Side-chain changes in an antibody Fv against a DUF433 protein

The target was a DUF433 domain-containing protein from Acidobacteriota, possibly a single domain of it. The site combined strands and loops near the N-terminus with helical surfaces further along the chain. All structures and outcomes were computed, and none was confirmed by experiment.

Target sequence: MVELSLTQTTPLVQEADGTVRIPGSRVTLDTLVGAFQKGATAEQIQDSFPSISLRQIYGAIAYYLEHEAEVEAYLKMRRAEAETIRHEIESQQDTSGFKARIRARRAKLIRSP

Starting Fv: VH: QVQLQESGPGLVAPSQSLSITCTVSGFSLFFAIINWVRQPPGKGLEWLGMILFGGRTSYNSALKSRLSISKDNSKSQVFLKMNSLHTDDTARYYCARTQDSAFLYWGQGTTLTVSS VL: DIVLTQSPASLSASVGETVTITCRASGNIGIKLAWYQQKQGKSPQLLVYSASFLADGVPSRFSGSGSGTQYSLKINSLQPEDFGSYYCQHRYDDVYTFGGGTKLEIK

Here is the predicted structure of the unmutated complex.
């Protein structure tokens, strides 16, 4: 007797840092959804990321289409976290001292006898 | 506004089981990572475990035989269960949300006393 | 499992002083180290994540540094509101560990 499974394992895993990706790869849900939203087919996505299977790509896309609100909230939170980290790095940078050191090096090179 | 709030029984007898609920608001629990942390009176913080996407869990290895973490995304609730309580399990129990591999958002905590 | 050893276990200092609290790991933990402040009767609050990045709203007198197995939290120009307990924390794989804590008392 042949039975079709009524459930499938979603081809997504979450890292402890919160990143959601395709198991066995470094390809993120962010990357897959971004490519899909730009009109890429699953086959085109696989051409760009040959380490993942068509089943994994179609499964992730199906998951996104089933859970658009939750995935969009996840992506929004990811973008917000990236903005916070970028802002913190920029606020910690000594841009005045760094730029002064660069200008001093340039001045030495130009005036170097 | 992100909020987490713990609720539990307060007082439990030794050898019984604990069930504490973390109710969250201001964010979707779906992809959030929620941690449980406890602190015995006058002592340090101890991580108990976490729950991730899809109900996947990870536990403190010293306690994992007694711990169970589960969640209900639709109710915005995370549950901590602990069996075979000892008086040493007396502590304040917190839930906390991971952000950037650290715990940015914490609940107020709820006190559990294990006493005869 | 990685063990985090904080030192000192307790510390007394005056307002205006600079203090340093250290966290030593039993193995290399990378930069996934965080620092928390806990005032008496309150929940912990994140101060530093990824070894050196200040959490939003944390005063610039706090700074974190370190790599490998040695990490430090420095508090410049200590203020009365800085007393309390401080904890380091790391994540390795899917497991978090806290240090034993440092109690900072203001004289």
């Amino acid at each position: 007797m042949v039975e079709l499974s009524l459930t499938q394992t979603t081809p997504l895993v979450q890292e402890a840092d919160g990143t959601v990706r395709i198991p066995g790869s470094r390809v993120t849900l962010d990357t897959l959804v971004g490519a899909f939203q730009k009109g890429a087919t699953a086959e085109q996505i696989q051409d760009s990321f040959p380490s993942i299977s068509l089943r994994q790509i179609y499964g992730a896309i199906a998951y996104y289409l089933e859970h658009e609100a939750e995935v969009e909230a996840y992506l929004k939170m990811r973008r917000a976290e990236a903005e916070t980290i970028r802002h913190e790095i920029e606020s910690q940078q000594d841009t005045s001292g760094f730029k002064a050191r660069i200008r001093a090096r340039r001045a030495k090179l130009i005036r170097s006898p | 506004q992100v909020q987490l709030q713990e609720s539990g029984p307060g007082l439990v007898a030794p050898s019984q089981s604990l069930s504490i609920t973390c109710t969250v608001s201001g964010f979707s629990l779906f992809f959030a990572i929620i941690n449980w942390v406890r602190q015995p009176p006058g002592k340090g913080l101890e991580w108990l475990g976490m729950i991730l996407f899809g109900g996947r869990t990870s536990y403190n290895s010293a306690l994992k035989s007694r711990l169970s973490i589960s969640k209900d995304n639709s109710k915005s609730q995370v549950f901590l269960k602990m069996n075979s309580l000892h008086t040493d399990d007396t502590a304040r129990y917190y839930c906390a949300r991971t952000q950037d591999s650290a715990f940015l958002y914490w609940g107020q905590g709820t006190t559990l006393t294990v006493s005869s | 499992d990685i063990v985090l050893t904080q030192s000192p276990a307790s510390l007394s200092a005056s307002v205006g002083e600079t203090v340093t609290i250290t966290c030593r790991a039993s193995g290399n933990i990378g930069i996934k180290l965080a620092w928390y402040q806990q005032k008496q009767g309150k929940s912990p609050q994140l101060l530093v994540y990824s070894a050196s990045f200040l959490a939003d709203g944390v005063p610039s007198r706090f700074s974190g540094s370190g790599s490998g197995t040695q990490y430090s939290l420095k508090i410049n120009s200590l203020q009365p509101e800085d007393f309390g307990s401080y904890y380091c924390q790391h994540r390795y794989d899917d497991v978090y560990t806290f240090g034993g804590g440092t109690k900072l008392e203001i004289k």

Binder residues are marked HC (heavy chain) or LC (light chain) and numbered sequentially along each chain. Unmarked residues belong to the target. Each variant was built on and compared with the running best, initially the starting Fv.

The first variant changed HC F to W at position 30, F to Y at 31 and D to Y at 100, and LC Y to F at 49. In CDR-H1, HC F30 had rested on Y63, H67 and E70, while HC F31 contacted V20, Y63, E70, V71 and Y74 and made a backbone hydrogen bond to Q14. HC D100 lay near E81, and LC Y49 grazed T84 and E88. The changes seemed to hurt predicted binding badly and were dropped. No reliable pose emerged. Larger rings may have crowded CDR-H1, but no change was isolated.

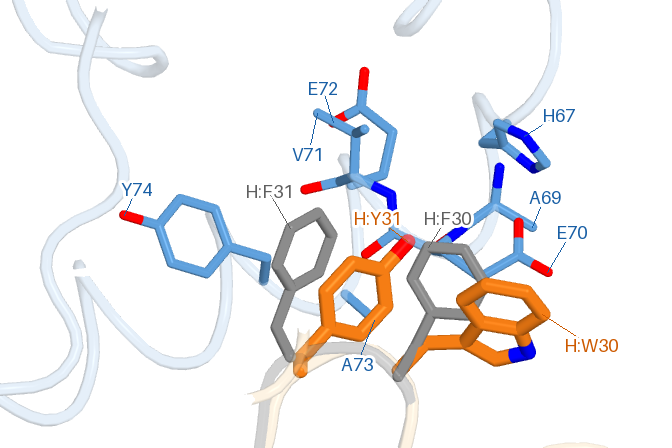
HC F31Y and F30W overlaid on the earlier pose near H67, E70, V71 and Y74, with old side chains gray, new ones orange and target residues blue. These views use one predicted model apiece and draw its polar contacts as dashes; the text counts only contacts that most of the models share.

The next variant changed HC F to V at position 30, replacing the ring against Y63, H67 and E70, and LC L to R at 54, a CDR-L2 residue that had brushed E88 and Q92. It showed much better predicted binding and became the running best. HC V30 kept only the E70 contact, and LC R54 had no stable partner. A smaller residue may have let CDR-H1 settle more easily, although the two changes could not be separated.

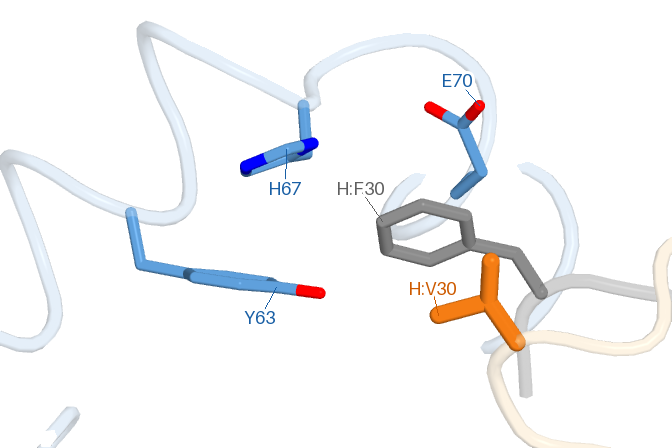
HC F30V with Y63, H67 and E70.

HC L to K at position 52 replaced a CDR-H2 leucine lying against Q14. The change was predicted to be strongly affinity-reducing and was rejected. The Fv adopted a different pose, with the lysine resting on S48 and hydrogen-bonding to its backbone. A long, charged side chain probably fitted poorly in the leucine's place.

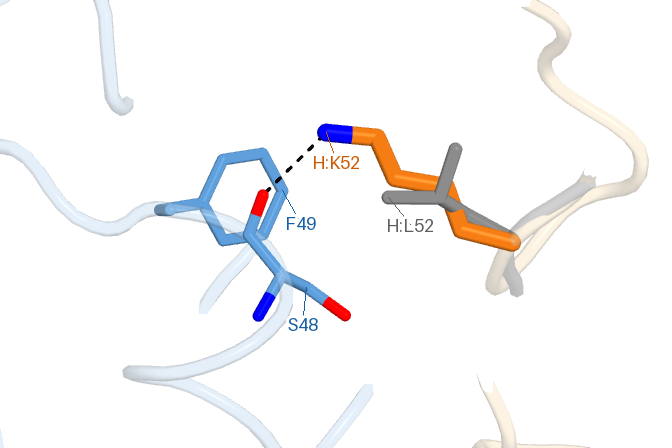
HC L52K with S48 and F49, the old binder overlaid on the new pose.

Another variant combined HC I to L at position 33 with LC I to L at 31, Y to L at 49 and D to G at 94. HC I33 had sat against Q14 and A16. LC I31 had grazed A104, LC D94 had grazed A16, and LC Y49 had no consistent contact. The set seemed very harmful to predicted binding and was discarded. The complex could not be modelled with confidence, leaving the cause unresolved.

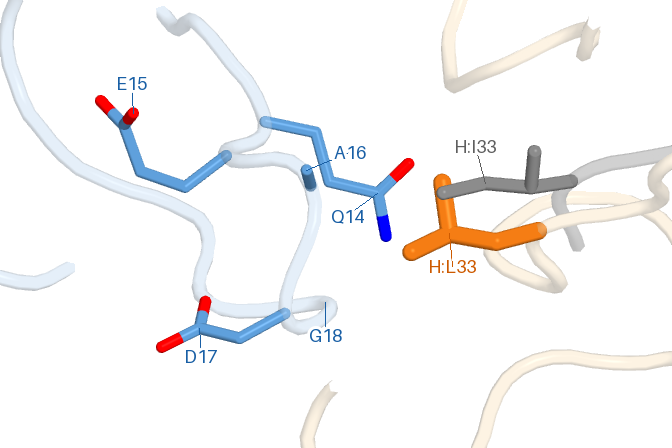
HC I33L beside the target stretch from Q14 to G18.

HC G to Q at position 54 was then combined with LC F to L at 53, R back to L at 54 and Y to R at 96. In the running best, LC F53 lay against R101, LC Y96 in CDR-L3 brushed A16, and the other two had no lasting contact. This variant showed better predicted binding and became the running best. In a shifted pose, LC R96 hydrogen-bonded to the A16 backbone, LC L53 rested on E88, HC Q54 grazed T10 and L12, and LC L54 stayed free. HC M50 took over packing on A16 from HC I33 and LC R91, and HC D100 gained a backbone hydrogen bond to E81. Arginine's ability to donate hydrogen bonds to an exposed backbone may have contributed, but credit belonged to the set.

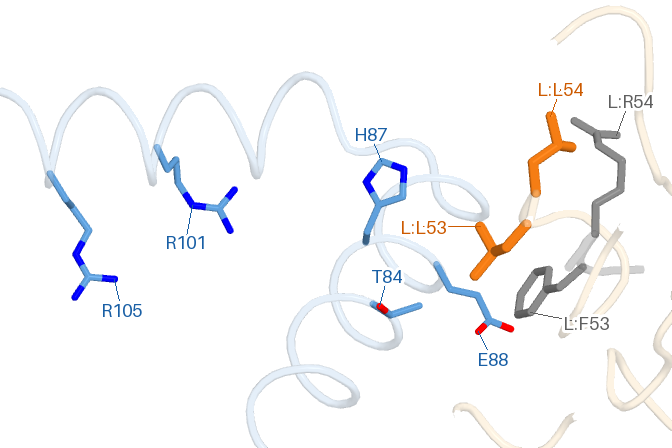
LC F53L and R54L with T84, H87, E88, R101 and R105.

HC M to V at position 50 shortened the side chain that now met A16. The model marked it as strongly affinity-reducing, and methionine was retained. Valine made no steady contact, and HC I33 lost its packing on Q14. The short, branched residue probably could not reach the alanine.

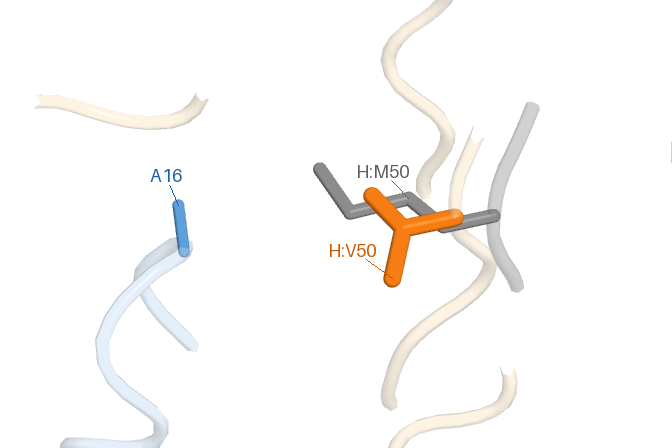
HC M50V with A16.

The following variant changed HC F to M at position 53 and LC I to Y at 31. HC F53 had contacted L12, Q14 and Y63, with a backbone hydrogen bond to Q14, and LC I31 had lain against E88. The pair seemed to weaken predicted binding greatly and was not kept. Methionine preserved the Q14 interactions but exchanged L12 and Y63 for V20. LC Y31 contacted I85 and E88, and HC F31 gained L29. Losing the ring that bridged L12 and Y63 was a plausible cause, though the tyrosine could have shared the blame.

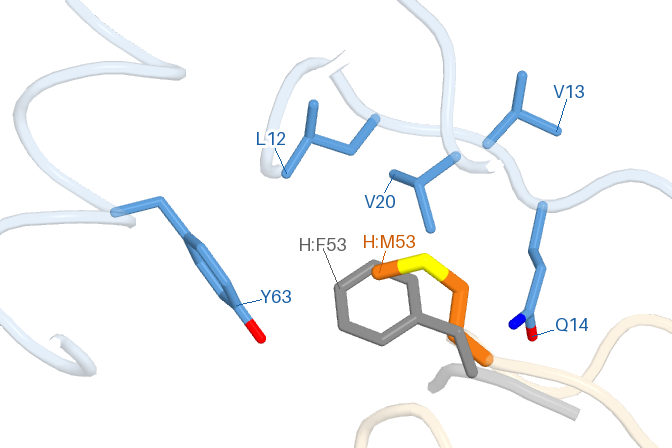
HC F53M with L12, V13, Q14, V20 and Y63.

Next came HC S to V at position 28, L to H at 52 and R to K at 97, with LC D to R at 93. HC L52 had rested on Q14, whereas HC S28, HC R97 and LC D93 only skimmed E70, M77 and A16, respectively. The variant showed far poorer predicted binding and was dropped. Its pose was uncertain. A polar replacement for HC L52 was one suspect, given the lysine result.

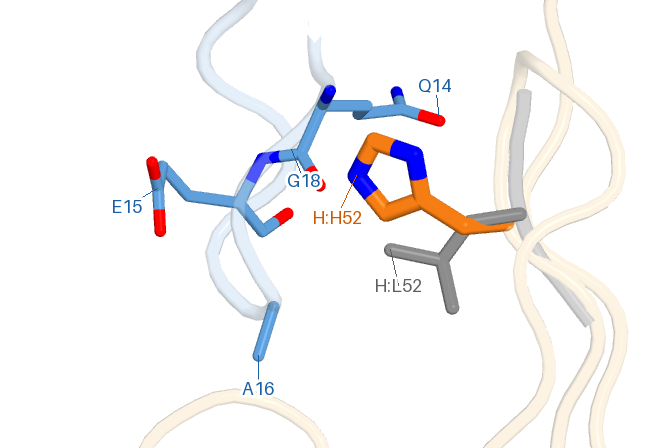
HC L52H overlaid on the earlier pose near Q14, E15, A16 and G18.

HC F to L at position 53 was paired with LC R to A at 96, replacing the ring against L12, Q14 and Y63 and the arginine bonded to the A16 backbone. The pair was predicted to be strongly affinity-reducing and was rejected. Like methionine, leucine kept Q14 and reached V20 but lost L12 and Y63, while alanine had no stable contact. New packing by HC F31 on L29, and by HC I33 and LC R91 on A16, apparently did not compensate. Either change could have been responsible.

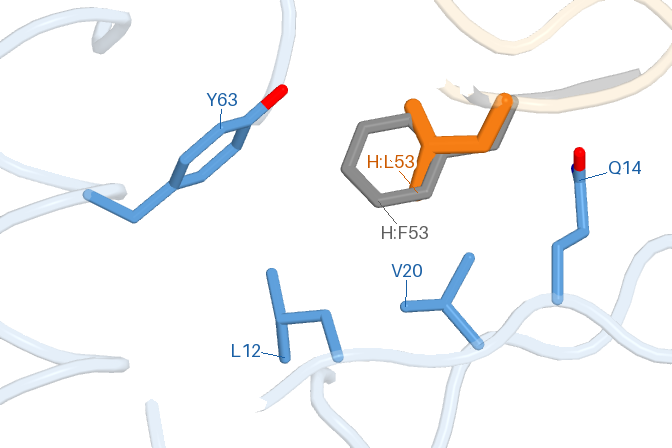
HC F53L with L12, Q14, V20 and Y63.

HC I to Y at position 33 altered a CDR-H1 residue lying against Q14. It seemed to hurt predicted binding severely, and isoleucine stayed. No dependable pose was obtained. The space beside Q14 was probably too tight for a tyrosine ring.

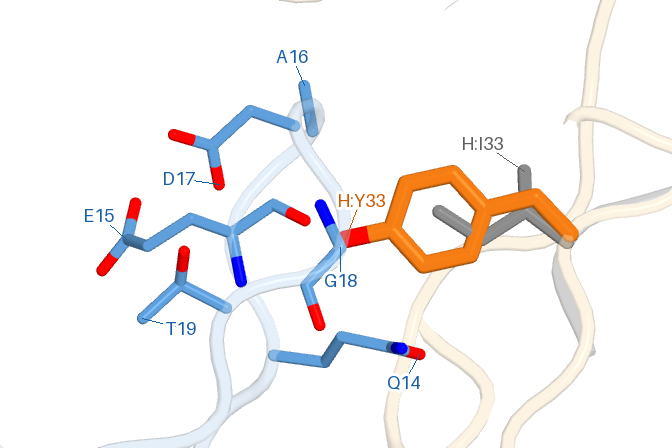
HC I33Y overlaid on the earlier pose beside the stretch from Q14 to T19.

A further variant changed HC F to A at position 31, I to L at 33 and L to F at 52, and LC D to G at 93. All three HC residues had engaged Q14, with HC F31 also lying among V20, Y63, E70, V71 and Y74. LC D93 had grazed A16. The variant showed much poorer predicted binding and was discarded. It had no credible pose. Alanine presumably left the largely hydrophobic pocket of HC F31 empty, although the other changes may also have mattered.

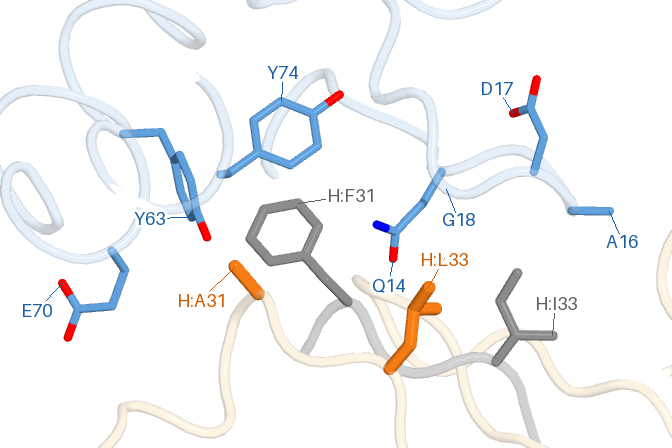
HC F31A and I33L with Q14, A16, Y63, E70 and Y74.

HC V to H at position 30 and L to H at 52 were combined with LC S to R at 50 and L to K at 53. HC V30 had contacted E70, HC L52 had contacted Q14, and LC L53 had contacted E88, while LC S50 was free. The set was computed to be strongly affinity-reducing and was dropped. Without a trustworthy pose, no contacts explained the result, but adding basic residues where acidic E88 was nearby had not been enough.

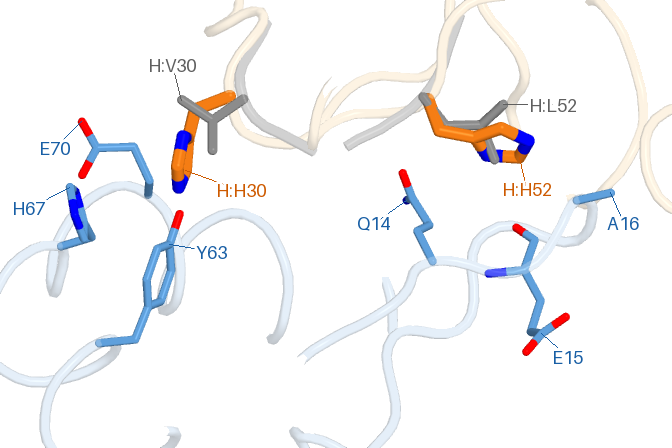
HC L52H and V30H overlaid on the earlier pose near Q14, A16, Y63, H67 and E70.

LC R to S at position 96 replaced only the arginine bonded to the A16 backbone. It seemed to hurt predicted binding, though less than the earlier losses, and arginine was retained. Serine made no steady contact. HC I33 regained A16, LC R91 met D17, and LC L54 formed a backbone hydrogen bond to E88. These gains apparently fell short of replacing the arginine's bond, which serine, like alanine, was probably too short to make.

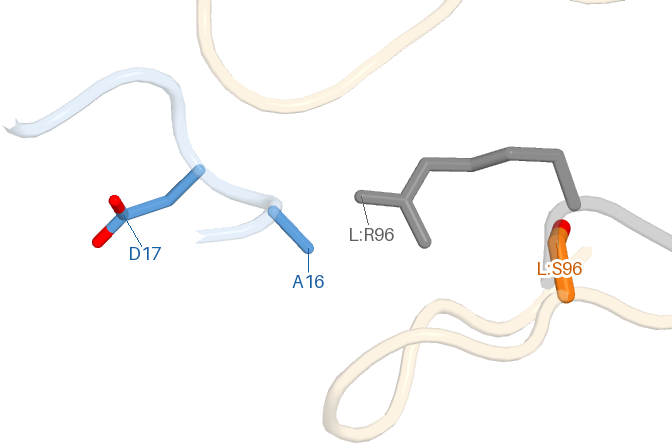
LC R96S with A16 and D17.

HC R to V at position 56 replaced a CDR-H2 residue that by then only brushed V13 and Q14. The variant showed essentially unchanged predicted binding, so the running best stood. Valine had no lasting contact, and LC S50 gained a backbone hydrogen bond to H87. The arginine probably contributed little in this pose.

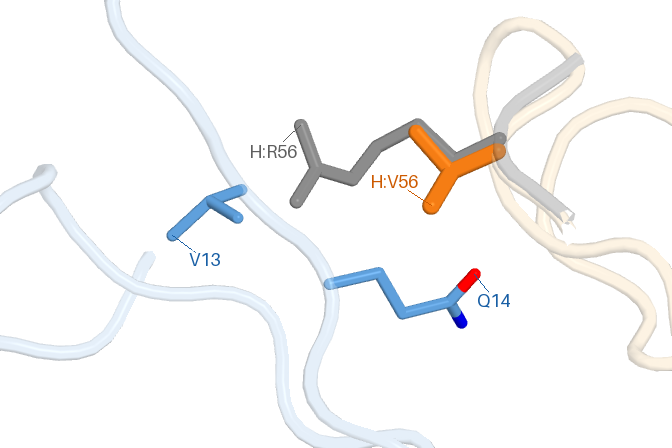
HC R56V with V13 and Q14.

HC M to F at position 50 altered the residue lying against A16. It was predicted to be about affinity-neutral and was not adopted. Phenylalanine kept the A16 contact. Together with the valine result, this suggested that the position needed a nonpolar side chain with enough reach, whether aromatic or not.

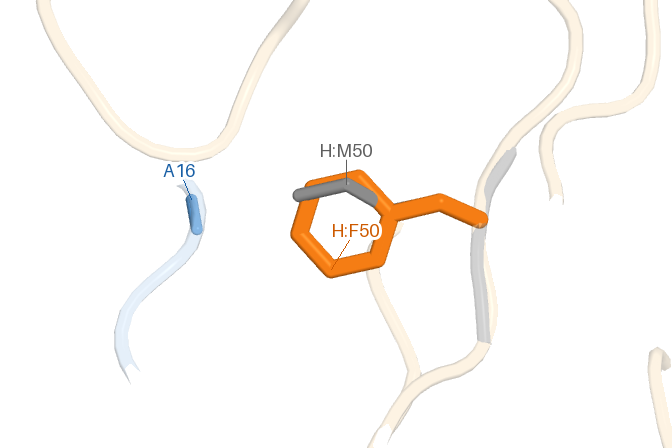
HC M50F with A16, the old binder overlaid on the new pose.

HC D to F at position 100 replaced a CDR-H3 aspartate that made a backbone hydrogen bond to E81 but held its negative charge close to that glutamate. The change seemed to help predicted binding, and the variant became the running best. Phenylalanine kept the bond and lay against E81, T84 and I85. HC I33 regained A16, LC Y49 met I85, and LC S52 formed a backbone hydrogen bond to Q92. Removing charge repulsion and covering nonpolar helix surface probably both contributed. Tyrosine here had appeared only in the first variant, where its own effect was unknown.

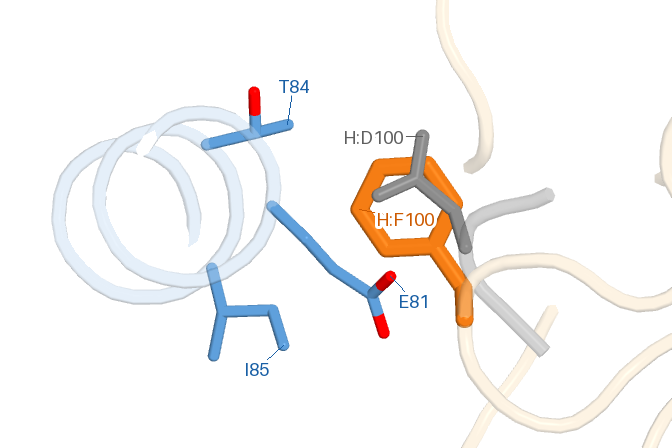
HC D100F with E81, T84 and I85.

This design was the best overall, with a confidently modelled interface and far better predicted binding than the start. It carried HC V30, Q54 and F100 and LC L53 and R96. In its structure, HC Q54 hydrogen-bonded to T10, LC L53 rested on E88 and I89, and LC L54 made a backbone hydrogen bond to E88.

Final Fv: VH: QVQLQESGPGLVAPSQSLSITCTVSGFSLVFAIINWVRQPPGKGLEWLGMILFQGRTSYNSALKSRLSISKDNSKSQVFLKMNSLHTDDTARYYCARTQFSAFLYWGQGTTLTVSS VL: DIVLTQSPASLSASVGETVTITCRASGNIGIKLAWYQQKQGKSPQLLVYSASLLADGVPSRFSGSGSGTQYSLKINSLQPEDFGSYYCQHRYDDVRTFGGGTKLEIK

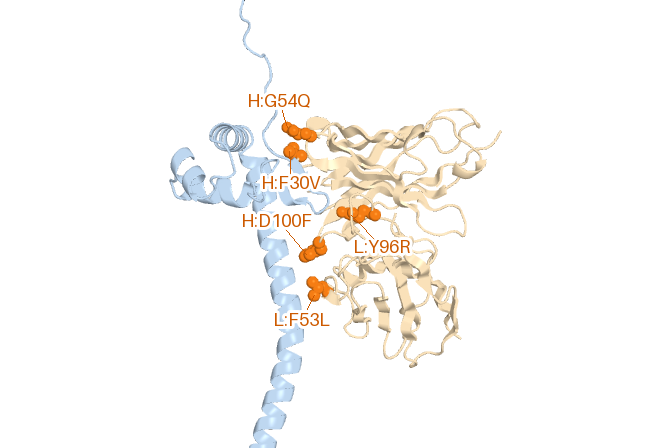
The final complex, with the target pale blue, the binder pale orange and side chains differing from the start as orange spheres.

Overall, the predictions favored a nonpolar grip around Q14 and A16, secured by hydrogen bonds to those residues. HC F31 and F53 placed rings against Y63 and nearby hydrophobic residues, and every variant replacing either fared much worse, though always with other changes. The predictions also favored isoleucine at HC 33, leucine at HC 52, methionine or phenylalanine at HC 50, and arginine at LC 96 to reach the A16 backbone. Beside E81, T84 and I85, they preferred phenylalanine to aspartate at HC 100. HC V30, HC Q54 and LC L53 were supported only in combination, and HC 56 tolerated valine. The features to avoid were a bulky ring at HC 33, lysine at HC 52, short side chains at HC 50 or LC 96, and negative charge next to E81.